Designing a nanobody against a HEAT repeat protein

The target is a HEAT repeat domain-containing protein from Bacteroidota, and the sequence shown may be a single domain of it. Its site is a patch of helices and adjoining loops where hydrophobic side chains lie among acidic and other polar ones.

Target sequence: MDLRERLSDRIHIEDIHEILRYVQGSQKRKSELYGLIFDPDETIGYQALWACSHFSADENKWLYDKQDELINEILVCKHPGKRRLLLNLLLRQPQANPPRVDFLNFCLDRMLSAKELPGVQTLCMKLGYELCRPIPELLQEYKTLLDLAEPDLLQISLRTVRKNILKKIR

Starting nanobody: QLQLVESGGGLVQAGGSLRLSCTASGSVKSGGWFRQGPGKEREFVASIYSFSDETYYADSVKGRFTISRDNAKNTLYLQMNSLKSEDTAVYYCAASRRSFALSKFPHWGKGTRVTVSS

Folding the sequences together gives this model.
């Protein structure tokens, strides 16, 4: 299978399943698919990421040592859909302790930004919690940020995530 | 109210070095340096955080500038080496009592001028 050629045209969920079977159990093929996330062609990059987002729990462990590269892409990415998929992929990974400060600041800034899509806001809020919770001082400061946010100014899905996280911090 | 006072600015030849200091009136957990050149918008230079040993730099200064802190003195430093004419700016200290910055630091100094002559 020529992955780059296949991802250059619009794909559907059936194509994703075929691509996953093709890369399963092969470090070389997984590396090729993963590298296409960073292709200059935005269609190829987005669709490679979409395929990676469907990795099984076992295959997803292969991504655990890619965390820094994925974070670097999140920080520069201008495509909202790609950013959402990257954040979701990161949420499936164990988080660094201590966290990267640039990624923590990104998540905390964007979780309350009305300029971001609701899906990006909720993922940033969930990641903000996971990044802060291993460090009691950070977790307390994170809780204060959530307490001070006006719930009536938050999108409905974000309000629910905020409430659920605040329950966990008790 | 937290107050920040910068010092150490001045005139320096290209290729030279200068060290800026920023003394806070109380304890801070995060801080940074920003600068505004003639006719330009204020830009990020460097930042440092209490919960991590990580420091962050703008690409234009990486490898030449070093941010550091002395918690006992409530002081932030910016060591500037290999200075270029493009580094001419008013340099501002910024800080927070929080461990993170949320895009903007809430407290700012009045700035110190650095002029790099060729």
């Amino acid at each position: 299978m020529d992955l780059r050629e296949r991802l250059s045209d619009r794909i559907h969920i059936e194509d994703i399943h075929e691509i996953l079977r093709y890369v399963q159990g092969s470090q070389k093929r997984k590396s090729e698919l993963y590298g296409l996330i960073f292709d200059p062609d935005e269609t190829i990059g987005y669709q490679a990421l979409w395929a990676c987002s469907h990795f099984s729990a076992d295959e997803n462990k292969w991504l655990y040592d890619k965390q820094d590269e994925l974070i670097n892409e999140i920080l520069v990415c201008k495509h909202p859909g790609k950013r959402r998929l990257l954040l979701n992929l990161l949420l499936r990974q164990p988080q660094a302790n201590p966290p990267r400060v640039d990624f923590l600041n990104f998540c905390l800034d964007r979780m309350l930004s009305a300029k971001e899509l609701p899906g990006v806001q909720t993922l940033c809020m969930k990641l903000g919690y996971e990044l802060c919770r291993p460090i009691p001082e950070l977790l307390q400061e994170y809780k204060t940020l959530l307490d001070l946010a006006e719930p009536d100014l938050l999108q409905i899905s974000l309000r629910t995530v905020r409430k659920n996280i605040l329950k966990k911090i008790r | 109210q937290l107050q920040l006072v910068e010092s150490g600015g001045g005139l320096v030849q290209a290729g030279g070095s200068l060290r800026l200091s920023c003394t806070a009136s109380g304890s801070v957990k995060s801080g940074g340096w920003f600068r505004q050149g003639p006719g330009k918008e204020r830009e990020f230079v460097a930042s440092i955080y209490s919960f991590s040993d990580e420091t962050y730099y703008a690409d234009s200064v990486k490898g030449r500038f070093t941010i550091s802190r002395d918690n006992a003195k409530n002081t932030l430093y910016l060591q500037m080496n290999s200075l270029k004419s493009e580094d001419t700016a008013v340099y501002y200290c910024a800080a927070s009592r929080r461990s993170f910055a949320l895009s903007k630091f809430p407290h700012w100094g009045k700035g110190t001028r650095v002029t790099v002559s060729s």

Every structure here is a computed model, and every ranking reflects a prediction about the interface, not a measured affinity. Residues are numbered sequentially along each chain, without an antibody numbering scheme.

The target's helices bring V101, D102, L104, N105, L108, D109, E137, L138, E141, Y142 and L145 to the site, and its loops add P98, P99, R100 and I135. Each variant makes one or more swaps in the working design, the highest-ranked nanobody so far.

1. What happens when R98Y, F100Y and S103G enter the starting nanobody together? Result: the variant ranks lower. Beforehand, binder F100 rests against target L108, E141 and L145, binder R98 grazes the site, and the backbone of binder S103 hydrogen-bonds to target D109. Afterwards the nanobody cannot be placed with confidence. A tyrosine hydroxyl at position 100 may sit poorly beside the leucines, but no swap can be singled out.

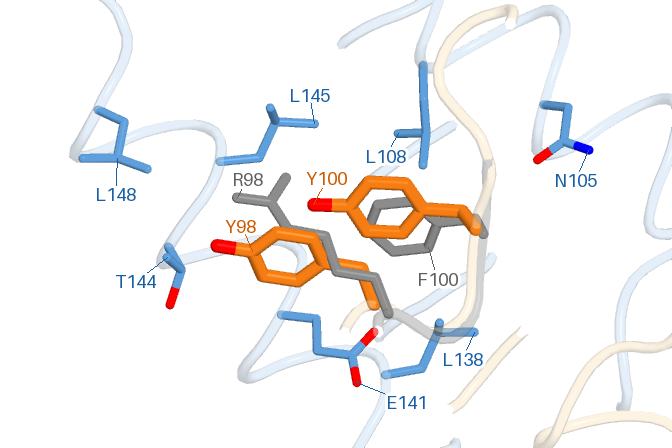
Binder swaps F100Y and R98Y near target L108, E141, L145 and L148, with old side chains in gray, new ones in orange and target residues in blue. Here and below, any dashes link polar atoms that lie close in one sampled model; the text counts only contacts that most of the models share.

2. How does the design respond to R97G, S103E and K104R? Result: it ranks about the same, and the swaps are not kept. Binder positions 97 and 104 have no consistent contact with the target before or after. At position 103, the backbone hydrogen bond to target D109 fades to a light touch, suggesting that this bond contributes little.

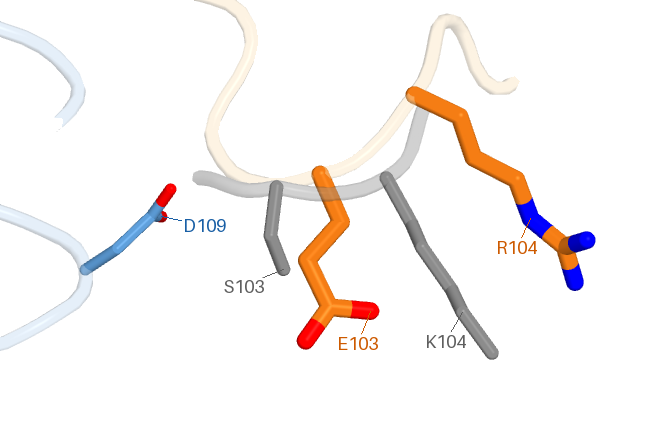
Binder swaps S103E and K104R, shown with target D109.

3. What does S103G do alone? Result: the ranking is essentially unchanged, so serine stays. Glycine removes the side chain and makes the backbone more flexible, and the hydrogen bond to target D109 again gives way to a glancing contact. That bond appears dispensable.

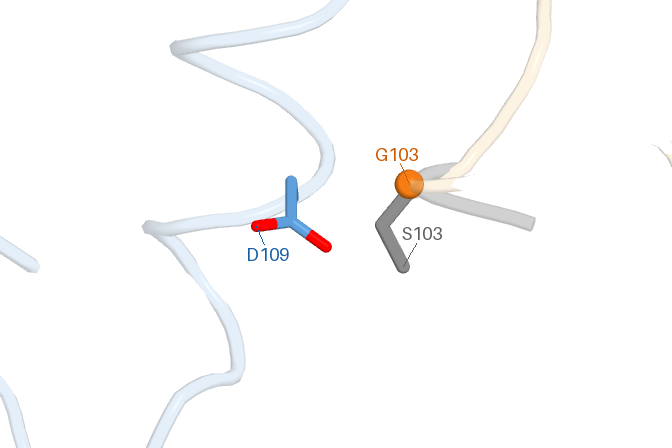
Binder swap S103G beside target D109.

4. Where does a variant with Y49K, Y56N and L102W stand? Result: it ranks far lower. In the working design, binder Y49 and Y56 both lie against target V101, with Y49 hydrogen-bonding to target N105 and Y56 to the backbone of target V101. Binder L102 meets target L108 and L145. The variant has no reliable pose. Losing the rings and crowding the leucines with tryptophan are both plausible causes.

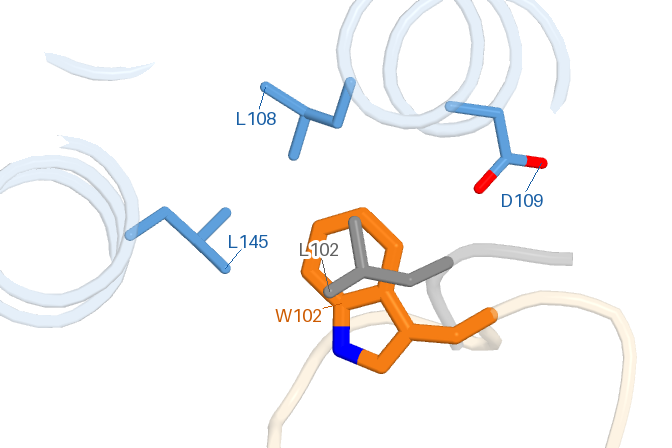
Binder swap L102W with target L108, D109 and L145.

5. What follows from L102K alone? Result: this variant ranks lower. Binder L102 nestles against target L108 and L145, whereas the lysine version finds no dependable placement. Burying a charge is costly because it must shed water, so lysine probably suits this nonpolar surface less well than leucine.

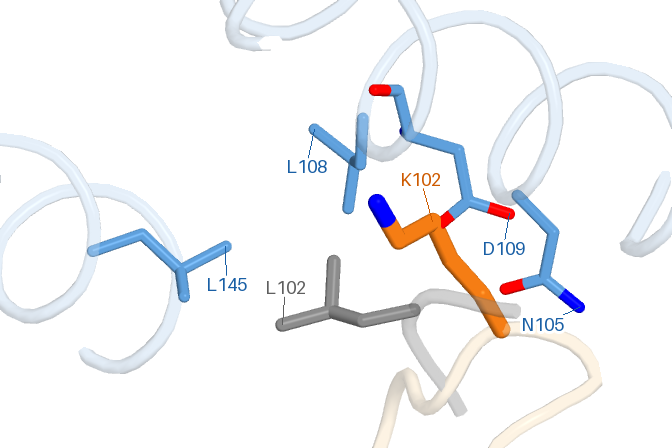
Binder swap L102K, laid onto the earlier design's pose, with target N105, L108, D109 and L145.

6. How do E54L, Y56N and S103K fare together? Result: the combination ranks lower. Binder E54 only brushes target P99, and the bond from binder S103 to target D109 already looks expendable. Binder Y56, however, offers target V101 both a ring and a hydrogen bond. Its loss is a reasonable suspect, but the new pose is uncertain and Y56N is not tested alone.

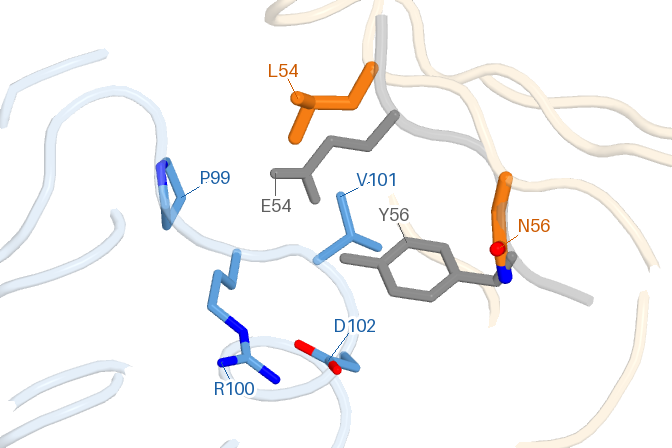
Binder swaps Y56N and E54L near target P99, R100, V101 and D102.

7. What is the effect of S99M? Result: the variant ranks about level with the working design and is set aside. Binder S99 hydrogen-bonds to target E141 through both backbone and side chain. Methionine keeps the backbone bond and lies along target E137, L138 and E141, while binder F100 gains contact with target L138. The added packing may simply offset the lost hydroxyl bond.

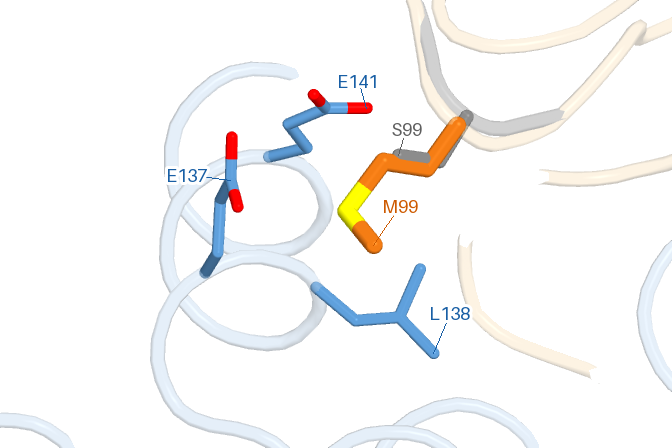
Binder swap S99M with target E137, L138 and E141.

8. What does the binder swap A101V bring? Result: it ranks far higher and becomes the working design. Alanine and valine both hydrogen-bond to target N105 through the backbone, so the contacts do not explain the gain. One possibility is that valine, which branches close to the backbone, steadies the loop carrying binder F100 and L102.

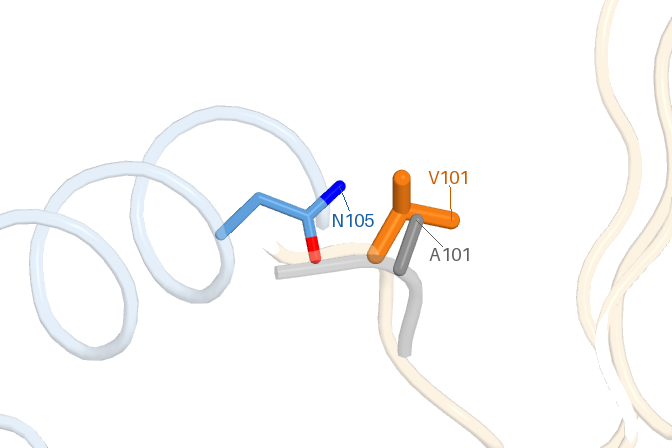
Binder swap A101V beside target N105.

9. What if the binder now takes S52N, V101A and S103G? Result: the design ranks far lower. Binder N52 sits against target P98, which serine only skims, and binder A101 keeps the backbone bond to target N105. Position 103 loses its bond to target D109, and binder F51 loses contact with target L104. Undoing the valine swap is the likeliest cause, given its effect alone, though the other swaps may contribute.

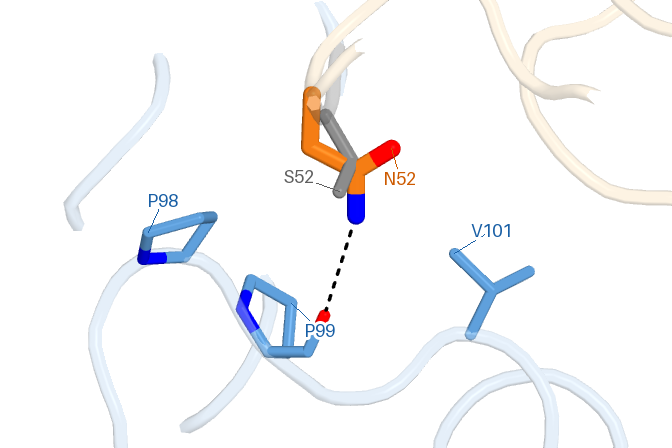
Binder swap S52N near target P98, P99 and V101.

10. How does L102A compare with the working design? Result: it ranks far lower. Leucine reaches target L108 and L145, while alanine makes only faint contact with target N105, L108 and D109. Taken with L102K, this suggests that the position needs both nonpolar character and enough length to reach the target's leucines.

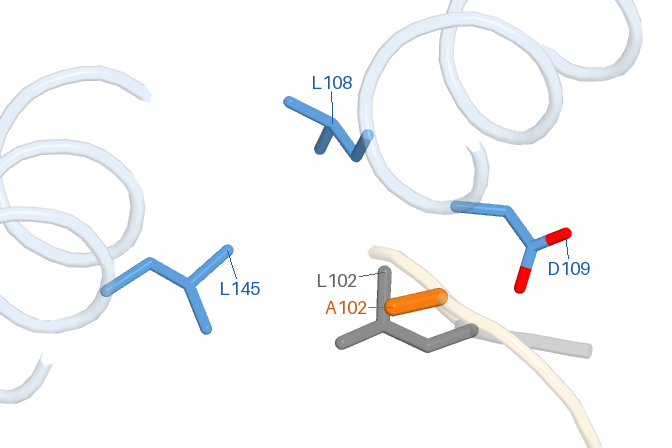
Binder swap L102A with target L108, D109 and L145.

11. What comes of S52T? Result: the variant ranks higher, and T52 joins V101 in the working design. Binder S52 scarcely reaches target P98 and V101, but threonine settles against P98. Its extra methyl group plausibly suits the nonpolar proline ring. Asparagine reaches that ring too in variant 9, where the accompanying swaps obscure its effect.

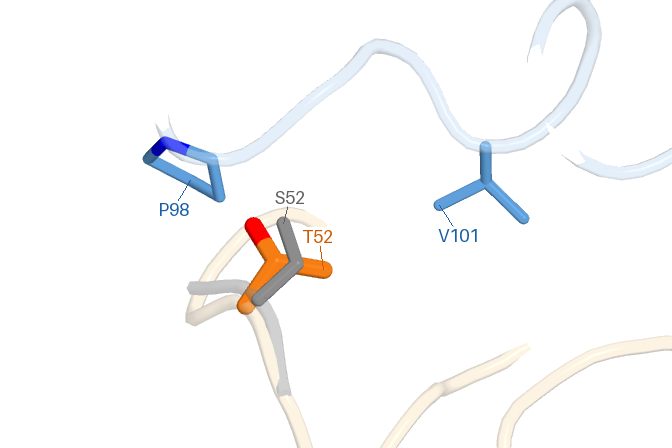
Binder swap S52T with target P98 and V101.

12. How does the design take to F51H? Result: it ranks lower. Binder F51 sits in a hydrophobic cluster of target P99, V101, L104, I135 and L138. The smaller, more polar histidine lies against target E137 instead. Hydrogen bonds appear elsewhere, from binder Y49 to target N105 and from binder E54 and Y56 to the backbones of target V101 and D102, respectively. They apparently do not make up for the lost packing.

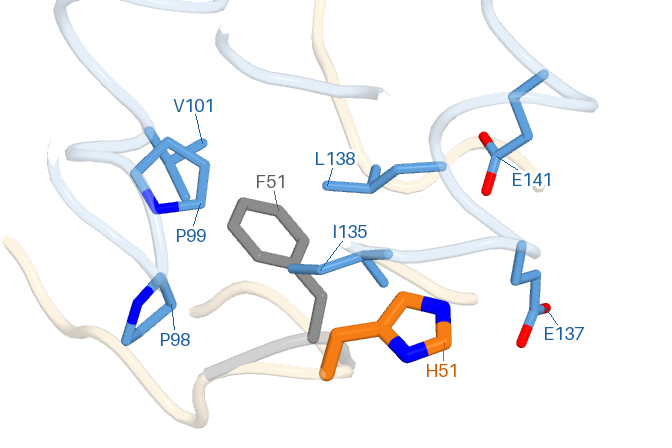
Binder swap F51H among target P99, V101, I135, E137 and L138.

13. What do Y49I, S99R and L102F do in combination? Result: together they rank far lower. In the working design, binder Y49 leans on target V101, binder S99 hydrogen-bonds to target E141, and binder L102 now contacts target L108 and D109. No trustworthy pose emerges for the variant. Arginine might seem a match for the nearby glutamates, and the other new side chains are hydrophobic, but all three change shape and their effects cannot be separated.

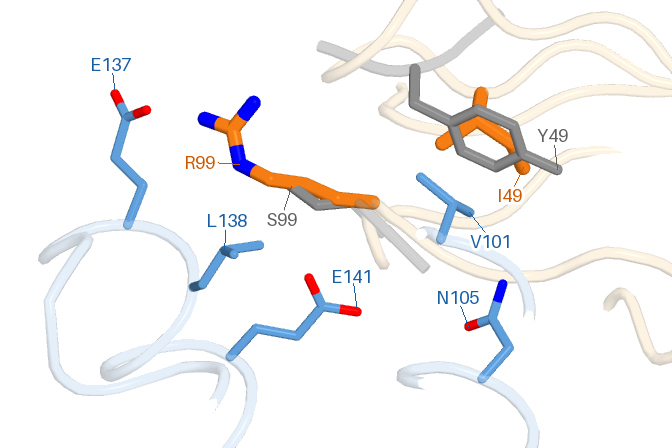
Binder swaps S99R and Y49I with target V101, N105, E137, L138 and E141.

14. Where does R98H leave the design? Result: the variant ranks lower. Binder R98 lightly touches target E141 and L145, and histidine retains only a slight contact with E141. So small a difference explains little. Arginine's positive charge may help at a distance near this acidic surface, whereas histidine is mostly neutral.

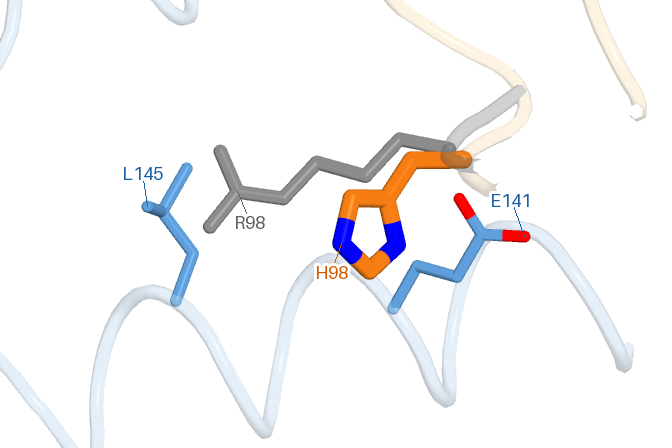
Binder swap R98H near target E141 and L145.

15. What happens with Y49N? Result: this swap ranks far lower. Binder Y49 lays its ring against target V101, and with asparagine the nanobody's position becomes uncertain. A short polar amide probably cannot cover the valine as a broad ring does.

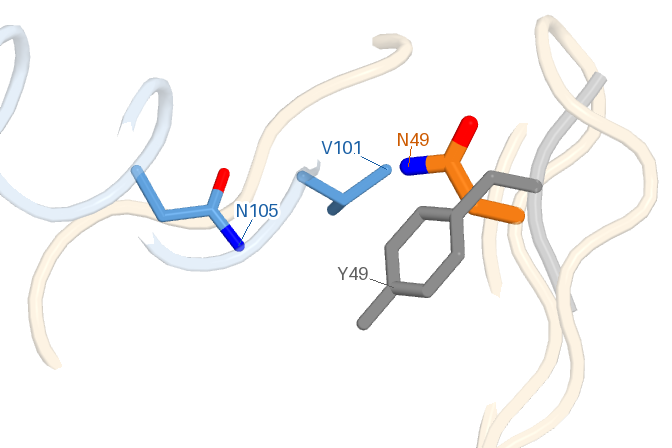
Binder swap Y49N with target V101 and N105.

16. And Y49H, at the same position? Result: it ranks lower, so tyrosine stays. Histidine preserves the contact with target V101, and the drop is smaller than with asparagine. A ring seems to help here, with tyrosine's larger one preferred. That reading also fits the variants containing Y49K and Y49I, although they carry other swaps.

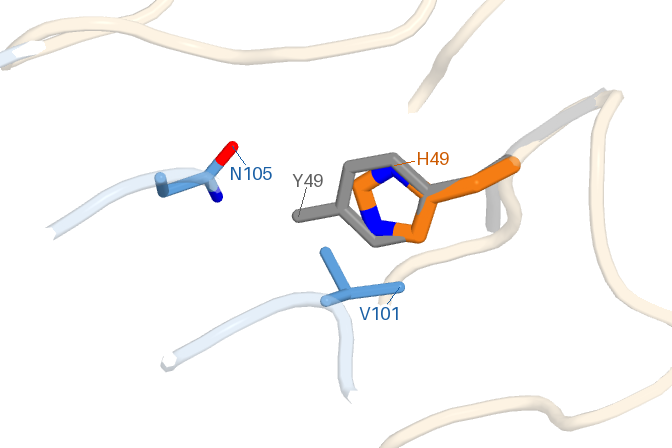
Binder swap Y49H with target V101 and N105.

17. What does K29R do by itself? Result: the ranking holds about steady, and the swap is not adopted. Lysine and arginine each form a salt bridge with target E141, so either positive side chain appears to serve.

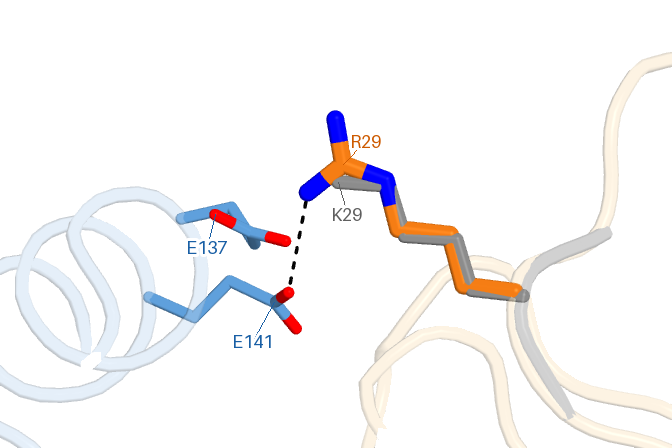
Binder swap K29R near target E137 and E141.

18. How does K29R fare alongside S30A and S103G? Result: the variant ranks higher, and all three swaps enter the working design. Binder R29 keeps the salt bridge to target E141, position 30 has no lasting target contact either way, and G103 trades the bond to target D109 for a light touch. Binder Y49 regains its hydrogen bond to target N105. K29R and S103G each make little difference alone, the latter in the starting nanobody, and S30A is not tested separately, so the credit belongs to the combination.

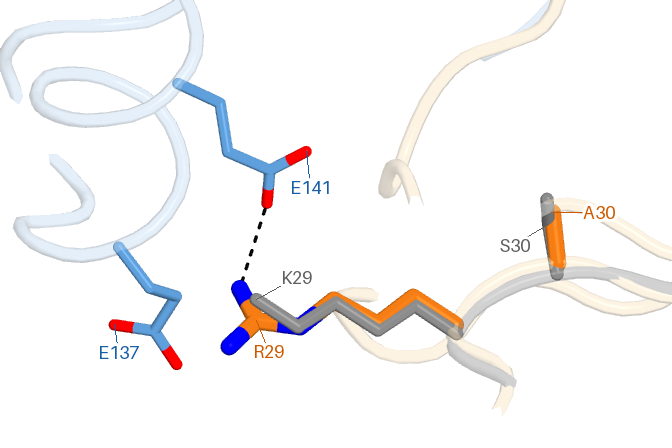
Binder swaps K29R and S30A, shown with target E137 and E141.

The best design overall carries K29R, S30A, S52T, A101V and S103G. It ranks far higher than the starting nanobody, and its interface is predicted with confidence.

Final nanobody: QLQLVESGGGLVQAGGSLRLSCTASGSVRAGGWFRQGPGKEREFVASIYSFTDETYYADSVKGRFTISRDNAKNTLYLQMNSLKSEDTAVYYCAASRRSFVLGKFPHWGKGTRVTVSS

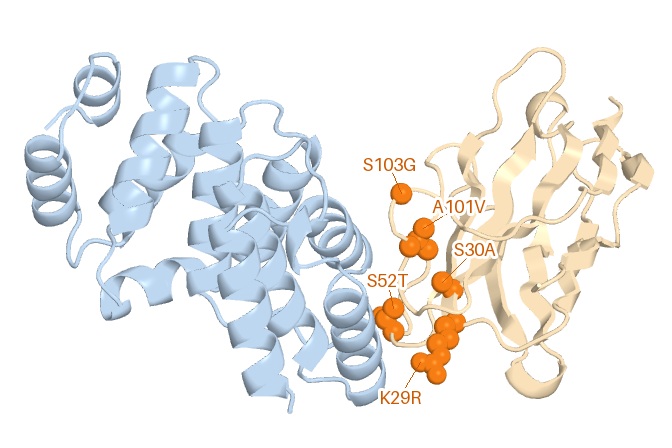
The whole final complex, with the target in pale blue, the binder in pale orange and the side chains that differ from the start as orange spheres.

Against this target, the predictions favor a binder that covers the hydrophobic parts of the site with well-fitted side chains. Binder F51 fills the cluster of target P99, V101, L104, I135 and L138. Binder Y49 and Y56 add rings against target V101 along with hydrogen bonds, and threonine at binder position 52 reaches target P98. Binder F100 and L102 cover target L108 and L145. Between them, at binder position 101, valine is strongly preferred to alanine, although both bond to target N105 through the backbone.

Around target E141, the favored designs have a positive side chain at binder position 29, arginine at 98 and a backbone hydrogen bond from 99, where serine and methionine do about equally well. Binder positions 97, 103 and 104 appear more tolerant, and A30 with G103 is favored in company with R29. The predictions argue against shrinking binder L102 to alanine or giving it a positive charge, putting smaller polar residues at binder positions 49 and 51, and replacing binder R98 with histidine.